# Side-chain preferences of an antibody Fv modelled against GlpE

The target was the bacterial thiosulfate sulfurtransferase GlpE: MAKNHSPRFLEIVNSAKSRVPECTVQDVKSRRDKGEEFILIDVREDKEFNKGRIPGAIHLGKGIIERDVEQLVPDTSTLLILYCGGGFRSALAADNLQTMGYTNVISMDGGFSGWKSADYEIETE

The starting antibody Fv was: VH: QVQLVQSGAEVKKPGASVKVSCKASGYWFLFSYIHWVRQAPGQGLEWVGWIKIYKDETFYAQKFRGRVTMTRDTSISTAYMELSRLRSDDTAVYYCARRHLFASFKHLDYWGRGTLVTVSS VL: QAVLTQPPSVSGAPGQRVTISCTGSSSNIGAGNDVHWYQQLPGTAPKLLIYGDNRRRSGVPDRFSGSKSGTSASLAITGLQAEDEADYYCQSVDDDKKEAVFGGGTQLTVL

Here is the predicted structure of the unmutated complex.
Amino acid sequence: MAKNHSPRFLEIVNSAKSRVPECTVQDVKSRRDKGEEFILIDVREDKEFNKGRIPGAIHLGKGIIERDVEQLVPDTSTLLILYCGGGFRSALAADNLQTMGYTNVISMDGGFSGWKSADYEIETE
Amino acid sequence: QVQLVQSGAEVKKPGASVKVSCKASGYWFLFSYIHWVRQAPGQGLEWVGWIKIYKDETFYAQKFRGRVTMTRDTSISTAYMELSRLRSDDTAVYYCARRHLFASFKHLDYWGRGTLVTVSS
Amino acid sequence: QAVLTQPPSVSGAPGQRVTISCTGSSSNIGAGNDVHWYQQLPGTAPKLLIYGDNRRRSGVPDRFSGSKSGTSASLAITGLQAEDEADYYCQSVDDDKKEAVFGGGTQLTVL
Repeated sequence: MAKNHSPRFLEIVNSAKSRVPECTVQDVKSRRDKGEEFILIDVREDKEFNKGRIPGAIHLGKGIIERDVEQLVPDTSTLLILYCGGGFRSALAADNLQTMGYTNVISMDGGFSGWKSADYEIETE
Repeated sequence: QVQLVQSGAEVKKPGASVKVSCKASGYWFLFSYIHWVRQAPGQGLEWVGWIKIYKDETFYAQKFRGRVTMTRDTSISTAYMELSRLRSDDTAVYYCARRHLFASFKHLDYWGRGTLVTVSS
Repeated sequence: QAVLTQPPSVSGAPGQRVTISCTGSSSNIGAGNDVHWYQQLPGTAPKLLIYGDNRRRSGVPDRFSGSKSGTSASLAITGLQAEDEADYYCQSVDDDKKEAVFGGGTQLTVL
């Protein structure tokens, strides 16, 4: 899917992606099916989250996650998988969390759009 | 290691209430459900209800509605089940069990050791 | 009483194969809802064995397997061993009640 992103935005996203491990939507589905231990964080805006999300996802918007994550996830070795709409905002957020000392943060490439395209279960309530 | 440690055995008279605790460790308590399941002596497993810790949201089996209350204290990673107006047929081992918030399936992957509640006159 | 029906007991000799059935209805297993299996050794809490119909929990030997068809599910144990002697419970969700529901349990005896 083509997105009309500004060149300066793409610069910081590509820089963050070079430092942040990424996974696919299929990887996340597999981890969930196996019951692996991780925390799934949706970093999209409130309106996006309220319309639908990956089942069980915790909402910490990209604009506040750095401020609020430690209170919810004080163990910085916890596996965190972040997603947004397409994998750009979550890469930026993951990069910042790594700077804060979180050692096991992964950005899901493809985001919620990729999740829906794979016809995986969503939660709307 | 994921662990659910339950409070000790209780002996109660009919008409009393009991409150059983379930302290979680080794995982992120906030991002889970705690289910309560009971087992009367010599009998099978009977589901009582769940509490979704993150939202403090509950759902109880119809059989127990009006008599059961499930709560939690996230500051000490502890879930509670309170059963009121006890009858002798409430005598059972009460288990807490974890359901992972993010798992694809609604299975109960870790269980406490159970709390025996004996209701006798 | 139990929403899901299991045989009360099954038995087998070491090395043999046994199956434990779990029969539900159109509102639970027949609605496509997942089936999970728990093992309960004497005097202990239940322990997850199989989830999502046929997925083994980490550490569960591959001689345990699950399947589901129509309104029924089945747990199969091959190469039966003495330590398999336990009670086994199936569990699903009932859409009409919106509740988790268990089978009545099956006592497996290893001869």

In the starting model, the Fv sat against GlpE's helical residues Arg32 and Asp33, the loop through Glu37 and Phe38, and a hydrophobic patch around strand residues Ile39 and Ile58. CDR-H3 reached across the site, CDR-H1 and CDR-H2 covered the isoleucines, and the light chain met Asp33.

Antibody residues carry the prefix H: or L: and are numbered sequentially along each chain; target residues have no prefix. All structures and binding effects here were computed, and only experiments could confirm them. Each candidate made one replacement in the working design, the best design up to that point.

1. H:Y54K put lysine in place of a CDR-H2 tyrosine that rested against Ile58. The candidate ranked lower than the starting design. Its pose was too uncertain to interpret, but a flexible, charged side chain was probably a poorer partner for isoleucine than an aromatic ring.

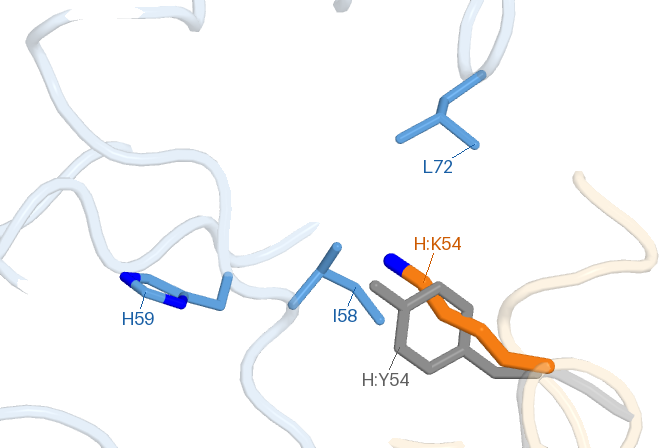
H:Y54K is overlaid on the earlier pose, with the old side chain gray, the new one orange, and target residues Ile58, His59 and Leu72 blue. In every panel, a dashed line is a polar contact in that particular model; the text goes by what most predictions agree on, which may be fewer bonds.

2. L:Y51V changed a framework tyrosine that hydrogen-bonded to the backbone of Asp33. Predicted binding was weaker, and the model gave no dependable placement. Valine is short and has no hydroxyl, so losing that bond was a plausible cause.

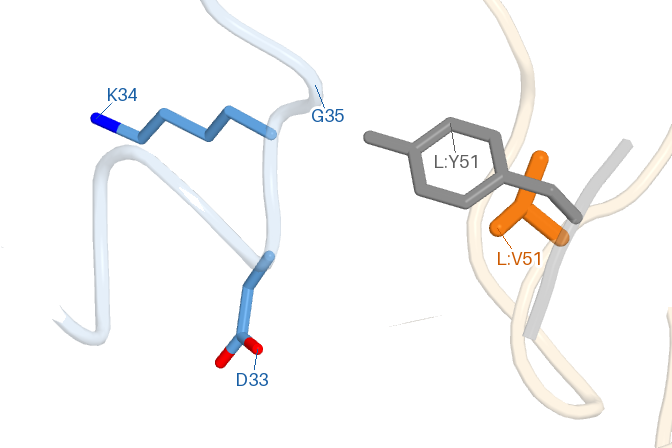
L:Y51V is shown with target residues Asp33, Lys34 and Gly35.

3. H:L30I exchanged a CDR-H1 leucine, which only grazed Leu72, for its isomer. This candidate scored below the working design. No reliable pose emerged, and so marginal a contact did little to explain the result.

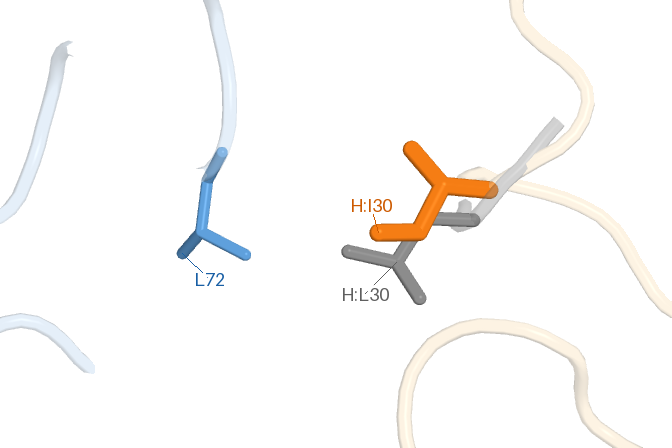
H:L30I appears beside target residue Leu72.

4. H:W28L replaced a CDR-H1 tryptophan lying against Ile39 with leucine. The modelled interaction got much stronger, and this candidate became the working design. Leucine kept the Ile39 contact, while nearby H:Phe31 gained one with Val73. The smaller side chain may have let the loop settle onto the hydrophobic patch more comfortably than the bulky indole allowed.

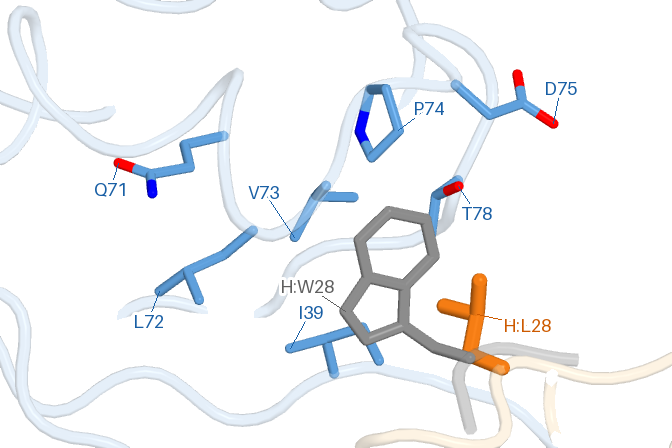
H:W28L is shown among target residues including Ile39, Leu72, Val73 and Thr78.

5. L:Y51F kept the framework tyrosine's ring and removed the hydroxyl that bonded to the Asp33 backbone. The candidate ranked far lower. It could not be placed with confidence, but because the two residues differ by only an oxygen, the hydroxyl itself appeared to matter.

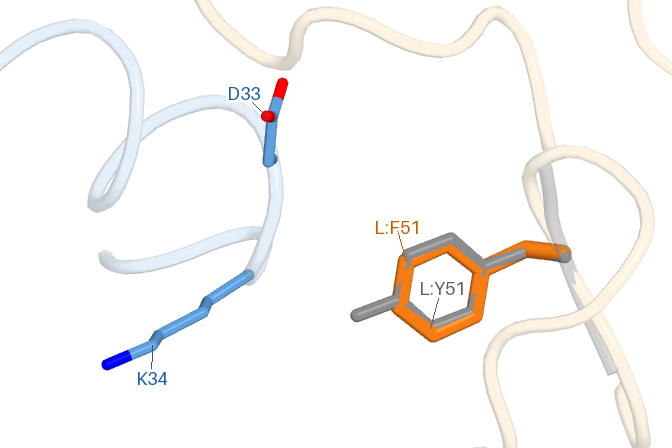
L:Y51F appears with target residues Asp33 and Lys34.

6. H:F31T introduced threonine where a CDR-H1 phenylalanine touched Ile39, Ile58 and Val73. The Fv was predicted to bind more weakly. Threonine reached only Ile39, and the pose shifted. H:Leu28 picked up Glu37 and Phe38, but H:Arg98 lost its salt bridge to Glu37, and H:Phe102 left Ile39 and traded its backbone hydrogen bond to Arg32 for packing. The broad ring at H:31 probably helped position the Fv by spanning the hydrophobic patch.

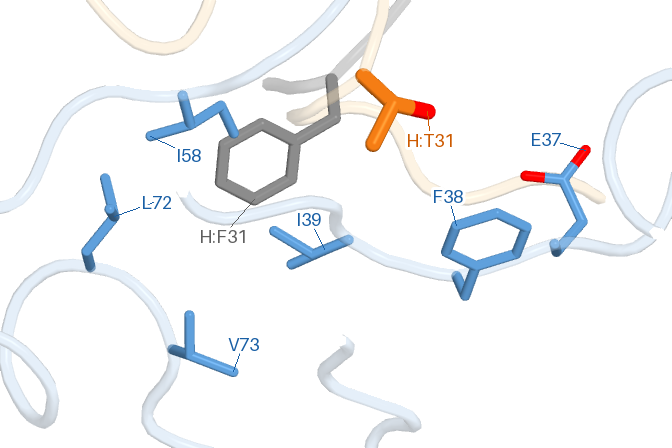
H:F31T is shown with target residues including Ile39, Ile58, Leu72 and Val73.

7. H:S104G removed the side chain of a CDR-H3 serine. That serine nestled against Arg32 and Asp33, shared a backbone-to-backbone hydrogen bond with Arg32, and bonded to both the backbone and side chain of Asp33. Predicted binding was much weaker. Glycine retained only the bond to Arg32, and the salt bridge from L:Arg55 to Asp33 also disappeared. The serine therefore seemed to organize a polar network involving both antibody chains.

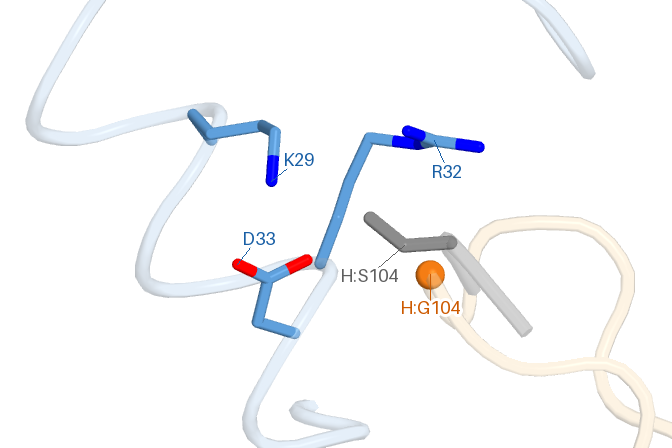
H:S104G appears alongside target residues Lys29, Arg32 and Asp33.

8. L:Y51D placed aspartate where tyrosine bonded to the Asp33 backbone. It scored far below the working design. The aspartate made no lasting target contact, H:Phe102 and H:Ser104 lost their backbone bonds to Arg32, and H:Phe102 came off Ile58. New bonds from H:Tyr54 and L:Arg55 to the backbones of His59 and Asp33, respectively, evidently did not compensate. A short carboxylate cannot donate tyrosine's hydrogen bond, and Asp33 may also have repelled it.

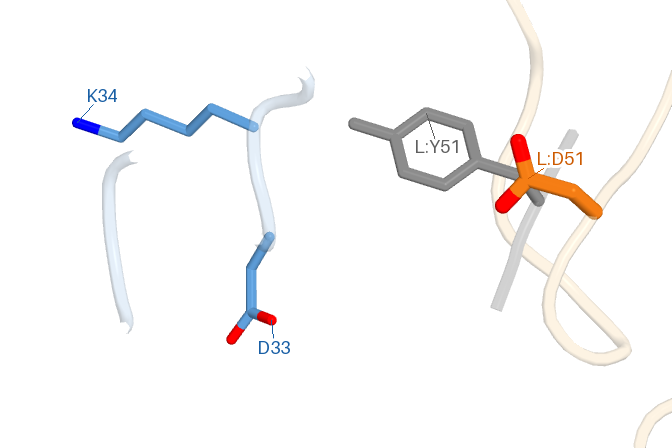
L:Y51D is shown beside target residues Asp33 and Lys34.

9. L:R55G substituted glycine for the CDR-L2 arginine that leaned on Asp33 and formed a salt bridge with it. The modelled interaction got far weaker. Glycine had no consistent contact with GlpE, and contacts elsewhere held, suggesting that the arginine's own charge pairing and packing were what was missed.

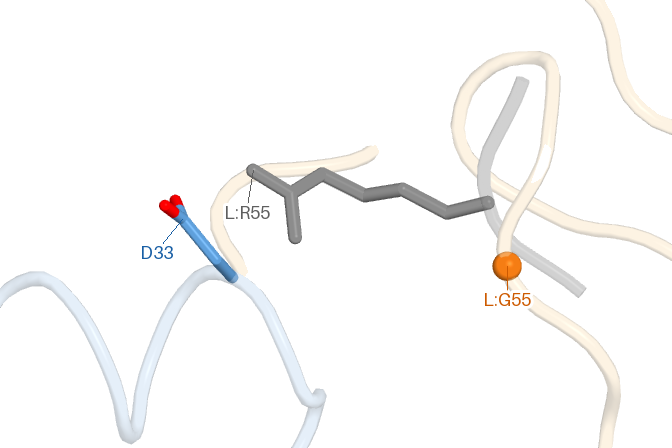
L:R55G appears with target residue Asp33.

10. H:F102W enlarged a CDR-H3 phenylalanine that touched Phe38, Ile39, Leu40, Gly56, Ala57 and Ile58, while its backbone bonded to Arg32. This candidate ranked far lower. Tryptophan kept the backbone bond but lost Leu40, Ala57 and Ile58. Next to it, H:Ala103 gained a backbone bond to Arg32, and H:Ser104 lost its bond to the Asp33 backbone. The indole was probably too large to sit where the phenyl ring had.

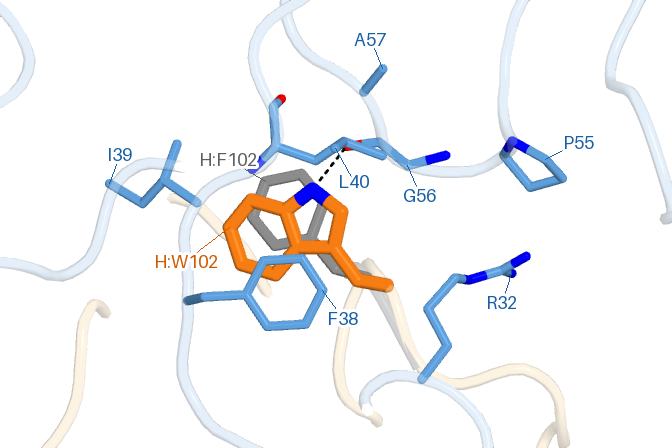
H:F102W is shown among target residues including Arg32, Phe38, Ile39, Leu40 and Gly56.

11. H:F102Y added a hydroxyl to the same ring, which lay against the Phe38–Leu40 and Gly56–Ile58 segments. The Fv was predicted to bind much more weakly. Tyrosine preserved most contacts but no longer met Ala57 or Ile58, although H:Leu101 now touched the latter. Extra length, perhaps with the cost of burying an unpartnered hydroxyl at the ring's tip, could account for the result.

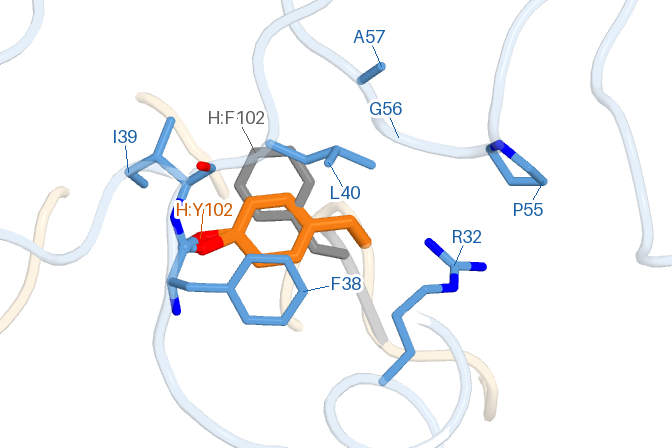
H:F102Y appears with target residues including Phe38, Leu40, Gly56 and Ala57.

12. H:S104Y put tyrosine in place of the serine hydrogen-bonded to Arg32 and Asp33. The candidate scored far below the working design, and its pose remained unresolved. Both residues carry a hydroxyl, but tyrosine holds it much farther from the backbone. Taken with the glycine result, this suggested a need for a short polar side chain close to the helix.

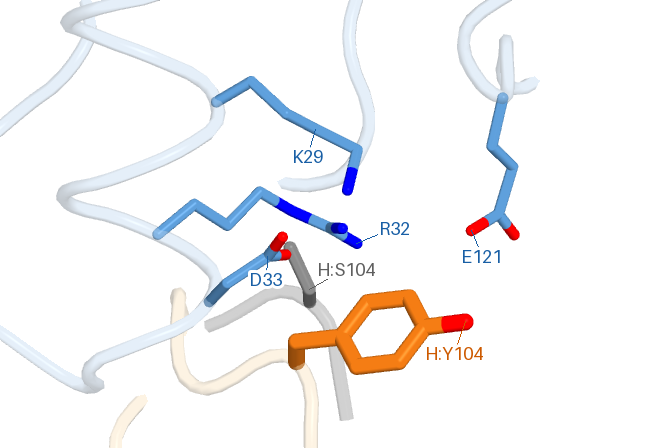
H:S104Y is shown with target residues Lys29, Arg32, Asp33 and Glu121.

13. H:H100L replaced a CDR-H3 histidine, hydrogen-bonded to Glu37, with leucine. Predicted binding was stronger, and the replacement joined H:W28L in the working design. The new leucine only brushed Gly35 and Glu36. Meanwhile, Glu37 lost its salt bridge to H:Arg98 and instead lay against H:Leu28, bonding to its backbone. The benefit may have come from this rearrangement more than from the new side chain's own contacts.

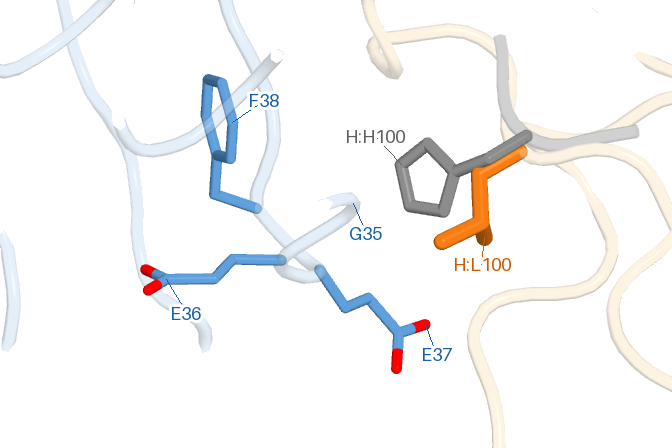
H:H100L appears beside target residues Gly35, Glu36, Glu37 and Phe38.

14. L:Y51D was tried in the updated working design, where the tyrosine bonded to the backbone of Lys34. The candidate ranked lower. Aspartate again found no stable partner, and L:Arg55 exchanged its salt bridge with Asp33 for a hydrogen bond to that residue's backbone. In both backgrounds, an acid seemed ill suited to this spot beside Asp33.

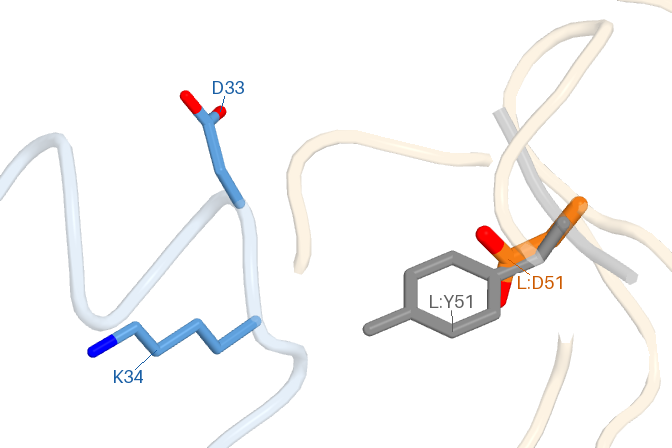
L:Y51D is drawn with target residues Asp33 and Lys34.

15. H:L28V shortened the CDR-H1 leucine, which by now touched Glu37, Ile39 and Thr78 and bonded to Glu37 through its backbone. The modelled interaction got weaker. Valine made no persistent target contact, and Glu37 paired with H:Arg98 again. With tryptophan apparently too bulky and valine too short, leucine seemed to offer a suitable reach.

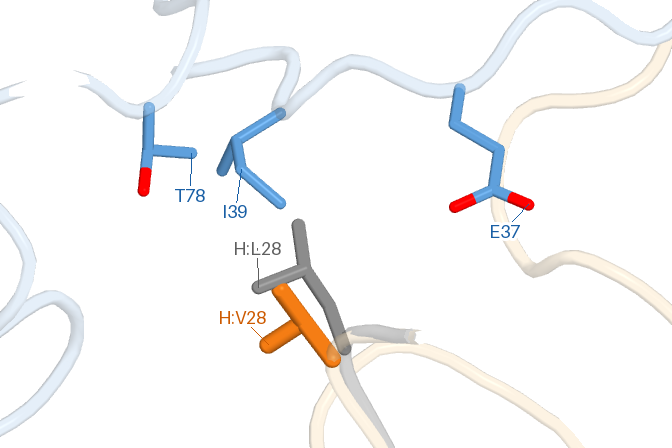
H:L28V is shown with target residues Glu37, Ile39 and Thr78.

16. H:F102T put threonine in place of the phenylalanine that contacted Phe38, Ile39, Leu40, Gly56 and Ile58 and made a backbone bond to Arg32. The Fv was predicted to bind more tightly, and the replacement was kept. Threonine preserved the Arg32 bond but rested only against Phe38 and Gly56, so packing alone did not explain the gain. Given the tryptophan and tyrosine results, space here may have been limited, with a compact residue letting the loop fit more easily.

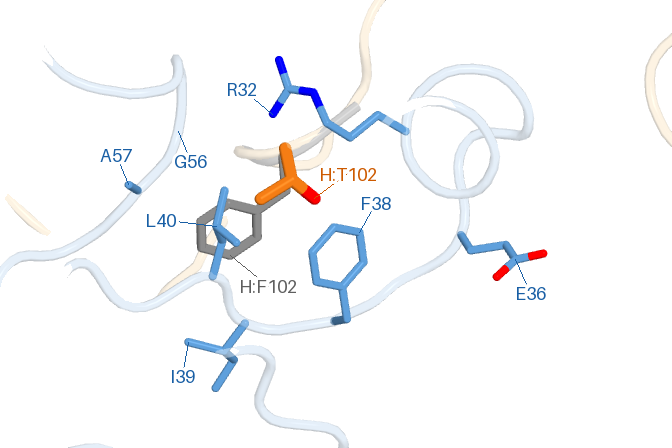
H:F102T appears among target residues including Arg32, Phe38, Ile39, Leu40 and Gly56.

The best design overall carried H:W28L, H:H100L and H:F102T. It ranked far higher than the start and had a confidently predicted interface. Its sequence was: VH: QVQLVQSGAEVKKPGASVKVSCKASGYLFLFSYIHWVRQAPGQGLEWVGWIKIYKDETFYAQKFRGRVTMTRDTSISTAYMELSRLRSDDTAVYYCARRLLTASFKHLDYWGRGTLVTVSS VL: QAVLTQPPSVSGAPGQRVTISCTGSSSNIGAGNDVHWYQQLPGTAPKLLIYGDNRRRSGVPDRFSGSKSGTSASLAITGLQAEDEADYYCQSVDDDKKEAVFGGGTQLTVL

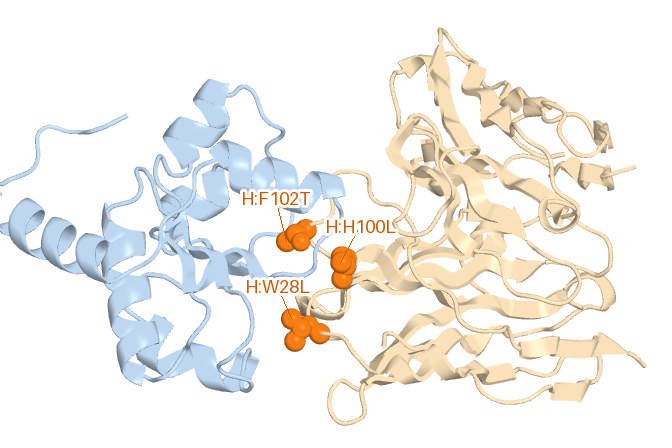
The final complex is shown with GlpE pale blue, the Fv pale orange, and the side chains that differ from the start as orange spheres.

At the GlpE helix, the predictions favored precise polar contacts: a small hydroxyl at H:Ser104, a positive charge at L:Arg55 to pair with Asp33, and a long hydrogen-bond donor at L:Tyr51 to reach the target backbone. Over the patch formed by Ile39, Ile58, Leu72 and Val73, they favored aromatic rings at H:Phe31 and H:Tyr54, with a medium-sized aliphatic residue at H:Leu28. In CDR-H3, they preferred leucine to histidine at H:100, beside Glu37, and compact threonine at H:102, with its backbone bonded to Arg32. The final model also placed H:Leu101 against Gly56, H:Phe105 against Asp33 and H:Lys106 in a salt bridge with Glu121, though those positions were never varied.

The predictions argued against stripping Asp33 of its polar partners, putting an acid at L:51, giving up the rings at H:31 or H:54, or shortening H:28 to valine. They also disfavored bulky aromatics at H:28, H:102 and H:104, where a smaller residue ranked higher in each case.